The surface this binder covers is a mostly helical patch on an HD domain-containing protein from Bacteroidales, where hydrophobic side chains lie among polar and charged ones.

Target sequence: MQENNPWCAAAAQLARQLHTHQTDKAGVDYFEGHLSTVASMAKTWQACVVGYLHDASEDTPHTVNQVVDILENTCGASLSPTDRAYIATALTLLNHHNAPDRETYIQRIAQNALARAVKLNDLTHNMDLSRLPNPSPKDLTRLERYKKEYAYLQLFCP

Starting minibinder, 76 residues: SSYKERLKEILLKLKVRIKSALEAGDYATATDYFNILAGLGLIPEKETARLIRAGEYMKLHKIAVKAINEYAASVQ

Predicted complex (target, then binder):
């Protein structure tokens, strides 16, 4: 949907590089599978960028500020101060290590339109049972948490 | 405020919105709200789906109101 936007294209290139050897629990390439799927659900170019990059600072040594710097270098341009703050705030909220617990993590995401939109897309893909043909009891427990988080976030949608 | 206090506030408003949707015959909107309550674990998911398929919106309304009121009472 947003893949022709230059910022989205740069985010895809960066995400591919950052997650090159990463696979999901089913052995599917993390960039081609999860990140690309989440980004494809985006309704704005900012949600596409954040969709690709939402695990960058969580899964790599890079800070959010470093991720955005590299994004700008990859694109060969600078984000407006407004767009940079908007994207950086969402990326910060989406790194669960920045919250003291899971409830606070989701509560903060719920109050931010960009982070909320991306998290709903993330949860949609994570709840896709076709990805887990033989779910374990741990998988089912995690799915129930995702359902509750999804329903909670839906309460904040306009 | 805390997660539980925020959720209580939102659910009390949702109770009003469910009633308004049903009074307007907007069963699509009411169904969305019932499914959210099921996703939150406040009403039974399978029973909710069954009642939606059966068009038993008045039964669902009673179940939803009871669940919201019980949640609200449990939050101090």
């Amino acid at each position: 949907m947003q893949e022709n936007n230059p910022w989205c294209a740069a985010a895809a290139q960066l995400a591919r590089q950052l997650h090159t050897h990463q696979t999901d629990k089913a052995g599917v390439d993390y960039f081609e599978g999860h990140l690309s799927t989440v980004a494809s659900m985006a309704k704005t170019w900012q949600a596409c960028v954040v969709g690709y990059l939402h695990d960058a600072s969580e899964d790599t040594p890079h800070t959010v500020n470093q991720v955005v710097d590299i994004l700008e270098n990859t694109c060969g341009a600078s984000l407006s101060p407004t767009d940079r703050a908007y994207i950086a705030t969402a990326l910060t909220l989406l790194n669960h290590h920045n919250a003291p617990d899971r409830e606070t993590y989701i509560q903060r995401i719920a109050q931010n339109a960009l982070a909320r939109a991306v998290k709903l897309n993330d949860l949609t893909h994570n709840m896709d049972l076709s990805r887990l043909p033989n779910p374990s009891p741990k998988d089912l427990t995690r799915l129930e948490r995702y359902k509750k988080e999804y329903a909670y976030l839906q309460l904040f949608c306009p | 405020s805390s997660y539980k206090e925020r959720l209580k506030e939102i659910l009390l408003k949702l109770k009003v919105r469910i009633k308004s949707a049903l009074e307007a015959g907007d069963y699509a909107t009411a169904t969305d709200y019932f499914n959210i309550l099921a996703g939150l674990g406040l009403i039974p998911e399978k029973e909710t789906a069954r009642l939606i398929r059966a068009g038993e919106y008045m039964k669902l309304h009673k179940i939803a109101v009871k669940a919201i009121n019980e949640y609200a009472a449990s939050v101090q």

Residues numbered above 100 belong to the target, and all others to the binder. On binder helix 1, Y3 rests against E103 and Y152, L7 against Y152, and I10 against L155 and F156. On helix 2, I36 meets A151, Q154 and L155, while L40 meets A151 and Y152. From helix 3, E45 forms a salt bridge with K147.

All structures and changes in binding here come from computation, not experiment. Each variant is built on the best design so far, the incumbent, and compared with it.

What does I10E do? Predicted affinity rises sharply, and the variant becomes the incumbent. Glutamate lies against L155 and F156 as isoleucine did, perhaps using its carbon stem while its charge stays in water. Elsewhere, Y3 gains a backbone hydrogen bond to Y152, R6 reaches Q107 and L14 reaches L155, suggesting that helix 1 settles better.

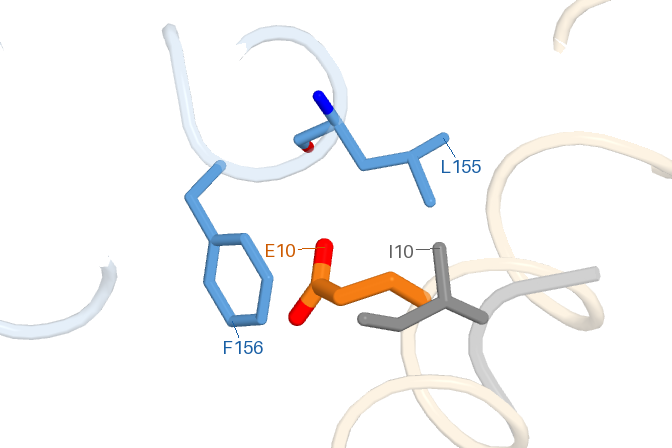
I10E beside L155 and F156, with the old side chain gray, the new one orange and target residues blue. Only one of the repeated predictions is pictured each time, with dashes for its possible hydrogen bonds; the text follows the consensus of the predictions, so the two can differ.

How does S2Y+L40F fare? Predicted binding is greatly reduced. In the incumbent, S2 on helix 1 hydrogen-bonds to Q107, and L40 fits against A151, Y152 and L155. The variant has no reliable placement; added bulk may be responsible, but neither mutation can be singled out.

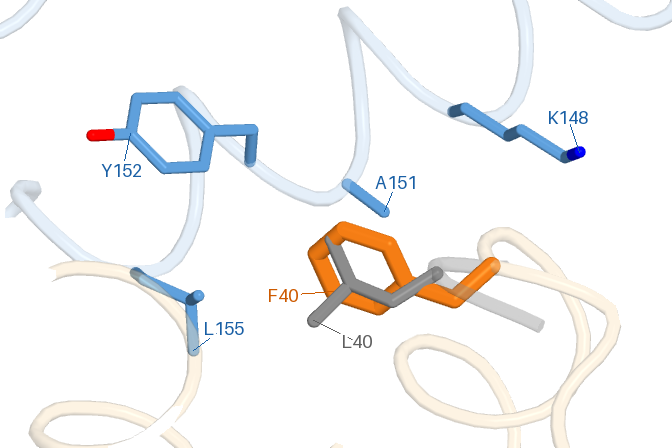
L40F with target residues K148, A151, Y152 and L155.

What about R6L+D32R? The modelled interaction gets stronger, and both mutations carry forward. On helix 1, R6 touched Q107 and F156, whereas leucine touches Q107 and Q111. Position 32 on helix 2 has no consistent partner before or after, so the contacts leave the gain unexplained.

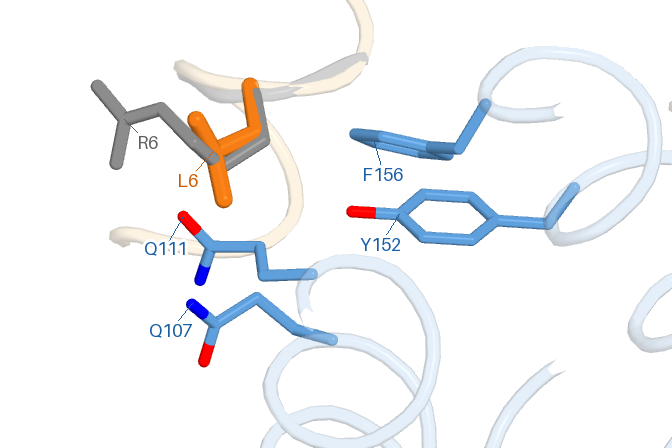
R6L with target residues Q107, Q111 and F156.

What follows from Y3E? Predicted affinity falls steeply. Tyrosine lay against E103, Q107 and Y152, with a backbone hydrogen bond to the last. Glutamate bonds to T104 instead and sits near D101 and E103, which probably repel it. The contacts of S2 with Q107 and I36 with A151 also disappear.

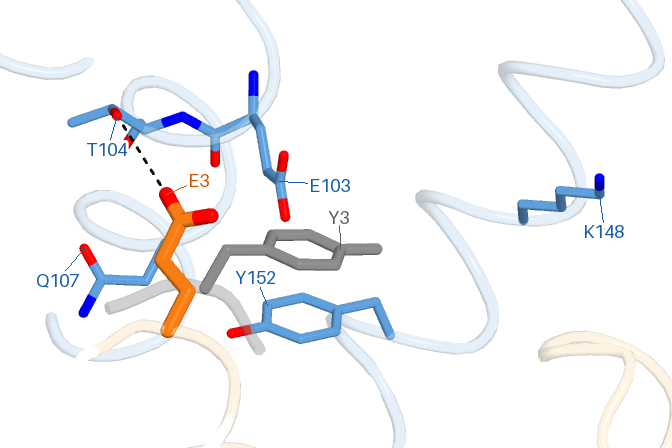
Y3E amid the target's E103, T104, Q107 and Y152.

Where does L11I+E45K lead? To much lower predicted affinity. L11 on helix 1 touched L155 and E45 paired with K147, but this variant cannot be placed with confidence. Lysine facing lysine would plausibly turn attraction into repulsion, though the branching of isoleucine could also matter.

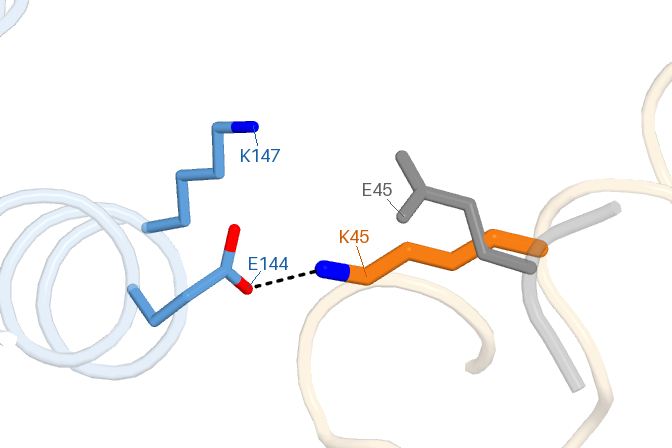
E45K with the target's E144 and K147.

How does L6S compare? Predicted binding is essentially unchanged, so the incumbent stays. Leucine's packing against Q107 and Q111 gives way to a hydrogen bond with Q107 and contact with F156, apparently an even trade.

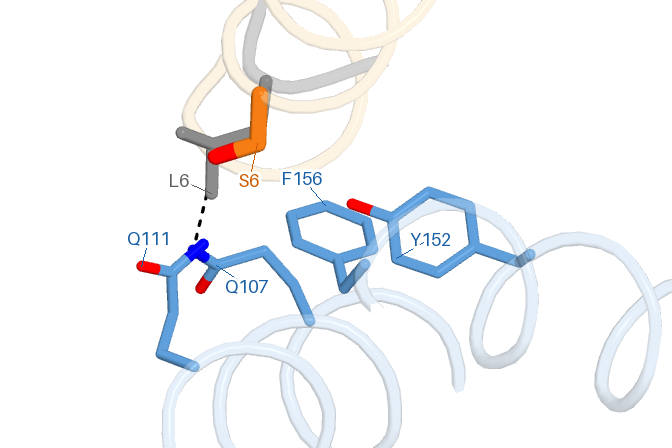
L6S with the target's Q107, Q111 and F156.

What comes of L11Y+G39W? The modelled interaction gets far weaker. G39 on helix 2 only grazed K147, K148 and A151, while tryptophan presses against M127, K147, Y150 and A151. Yet Y11 loses L155, S2 and L6 lose their packing with Q107, Y3 loses its bond to Y152, and E45 approaches the like-charged E144. One or both large rings may push the binder out of position.

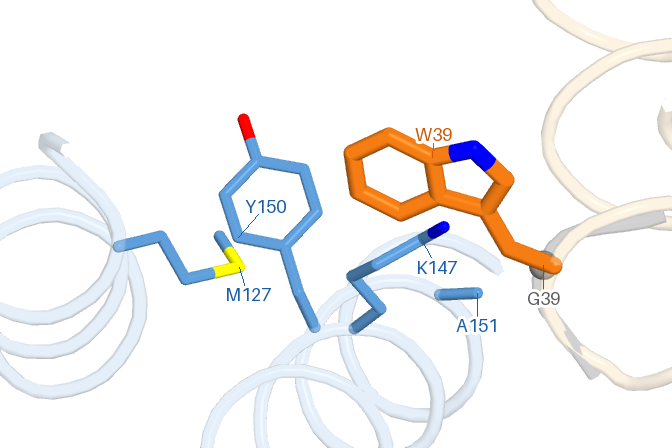
G39W with target residues M127, K147, Y150 and A151.

And L6S+L14A? Predicted binding is improved, making this the incumbent. Serine again bonds to Q107 and touches F156. On helix 1, alanine only brushes L155, which L14 leaned on, while Y33 now reaches L155 and R32 hydrogen-bonds to the backbone of Q154. Since L6S alone was neutral, L14A is the likely cause, perhaps by making room for helix 2.

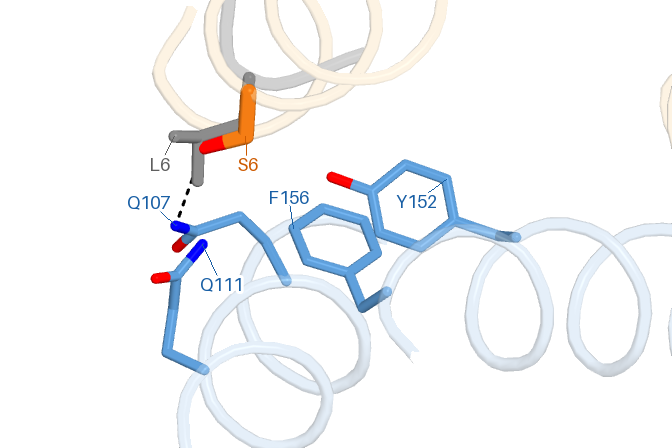
L6S beside target residues Q107, Q111, Y152 and F156.

What is the effect of L11F? Predicted affinity is much lower. Phenylalanine still meets L155, but the hydrogen bonds from Y3 to Y152 and S6 to Q107 vanish, while S2 swaps packing for hydrogen bonds with Q107. The larger ring seems to displace the start of helix 1.

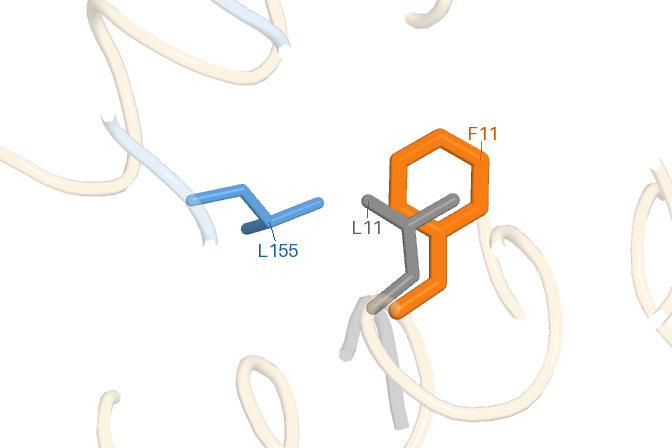
L11F next to the target's L155.

How does the design respond to L7P+L40R? Predicted binding is severely reduced. L7 and L40 both covered Y152, with L40 also on A151, and no dependable arrangement emerges for the variant. Proline tends to break helices and arginine brings charge to a hydrophobic spot, so either could be responsible.

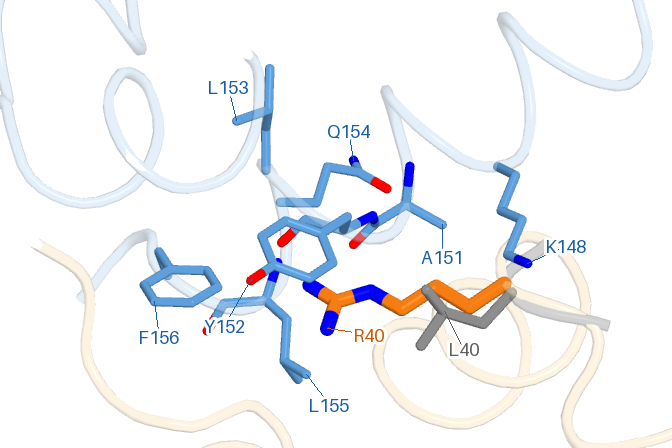
L40R, laid onto the earlier design's pose, with target residues A151, Y152 and L155.

What happens with E10W+I36L? Predicted affinity falls a long way. Tryptophan keeps L155 but loses F156, and leucine merely skims Q154 where isoleucine covered A151, Q154 and L155. Although L40 gains L155, S6 parts from Q107 and F156, and L7 from Y152. A poorer fit in shape is plausible at either position.

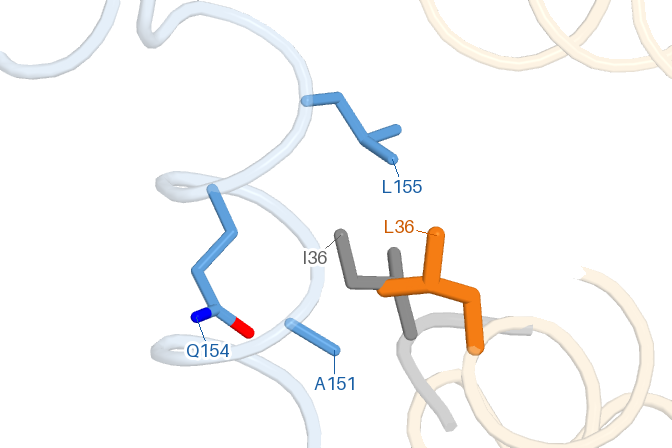
I36L with target residues A151, Q154 and L155.

Does A14I make a difference? The modelled interaction gets weaker. Isoleucine makes fuller contact with L155 than alanine did, but L11 and Y33 both lose that residue, and R32 loses its bond to Q154. Like the earlier leucine, a bulky side chain here appears to crowd out other contacts.

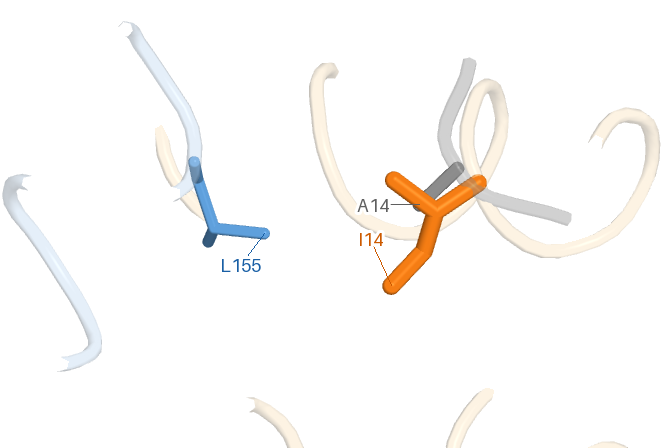
A14I beside the target's L155.

What does S6D bring? Predicted affinity stays about level, and the incumbent keeps serine. Aspartate retains the Q107 hydrogen bond and F156 contact and adds a bond to Q111. S1 and S2 gain backbone bonds to Q107, but S2's packing there and Y3's bond to Y152 are lost, so the changes may cancel.

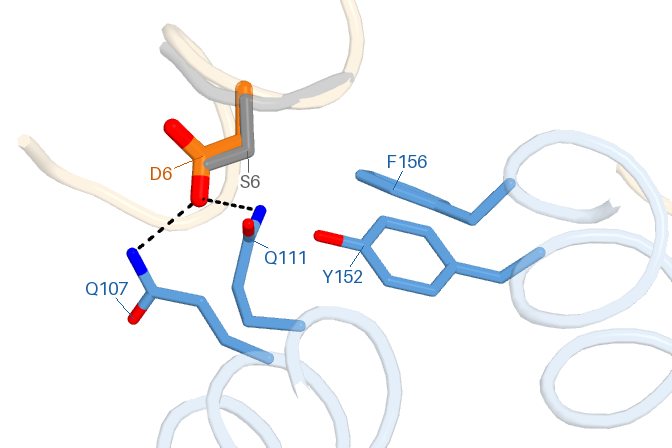
S6D with target residues Q107, Q111 and F156.

How about Y3A? Predicted binding is strongly reduced. Alanine still touches E103 and Q107 but has no hold on Y152, and S2 and S6 slip from Q107 and F156 respectively. Because no charge is introduced, this suggests that the tyrosine itself matters, beyond any repulsion in Y3E.

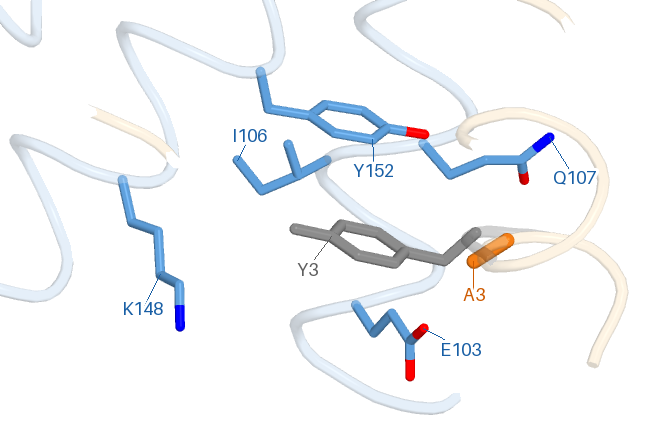
Y3A amid target residues E103, Q107 and Y152.

What results from Y3L+I36N? The modelled interaction is far weaker. Y3's contacts around Y152 and I36's with A151, Q154 and L155 cannot be followed, because the variant's placement is uncertain. Losing the ring fits the other results at position 3, but a polar asparagine on a largely hydrophobic patch may contribute.

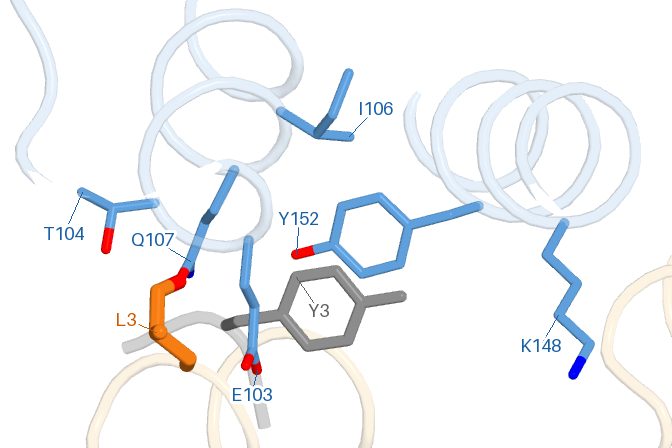
Y3L with the target's E103, Q107 and Y152.

Where does S6T+L40F land? Predicted affinity is lower. Threonine keeps the bond to Q107 but loses F156, while phenylalanine adds K148 and L155 to leucine's A151 and Y152. S2 loses Q107 and Y3 its bond to Y152. Both variants carrying L40F fare worse, hinting that the ring fits poorly, though neither tests it alone.

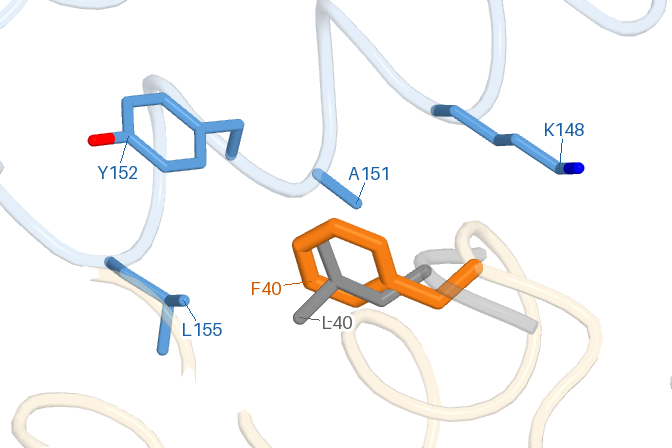
L40F beside the target's K148, A151, Y152 and L155.

The best design overall is the incumbent established by L6S+L14A. It differs from the start by R6S+I10E+L14A+D32R, with far higher predicted affinity and a confidently modelled interface.

Final sequence: SSYKESLKEELLKAKVRIKSALEAGDYATATRYFNILAGLGLIPEKETARLIRAGEYMKLHKIAVKAINEYAASVQ

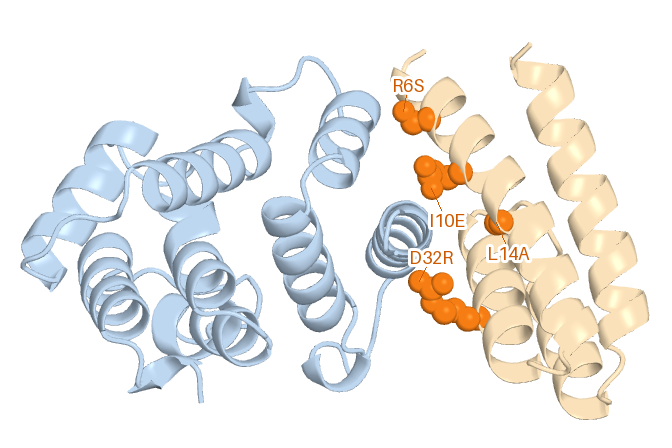
The whole final complex, with the target pale blue, the binder pale orange and side chains that differ from the start as orange spheres.

The predictions favor a binder that covers the target's A151, Y152, L155 and F156 without crowding them. The clearest preferences are tyrosine at position 3, glutamate over isoleucine at 10, leucine over an aromatic ring at 11, and a small residue such as alanine at 14. Position 6, beside Q107, accepts leucine, serine or aspartate.

They also support keeping aliphatic L7, I36 and L40, a small G39, R32 near Q154 and acidic E45 opposite K147, although these positions change only in paired mutations. They disfavor an acidic residue at position 3, near D101 and E103, and added bulk around L155 and A151, where new local contacts often come with losses elsewhere.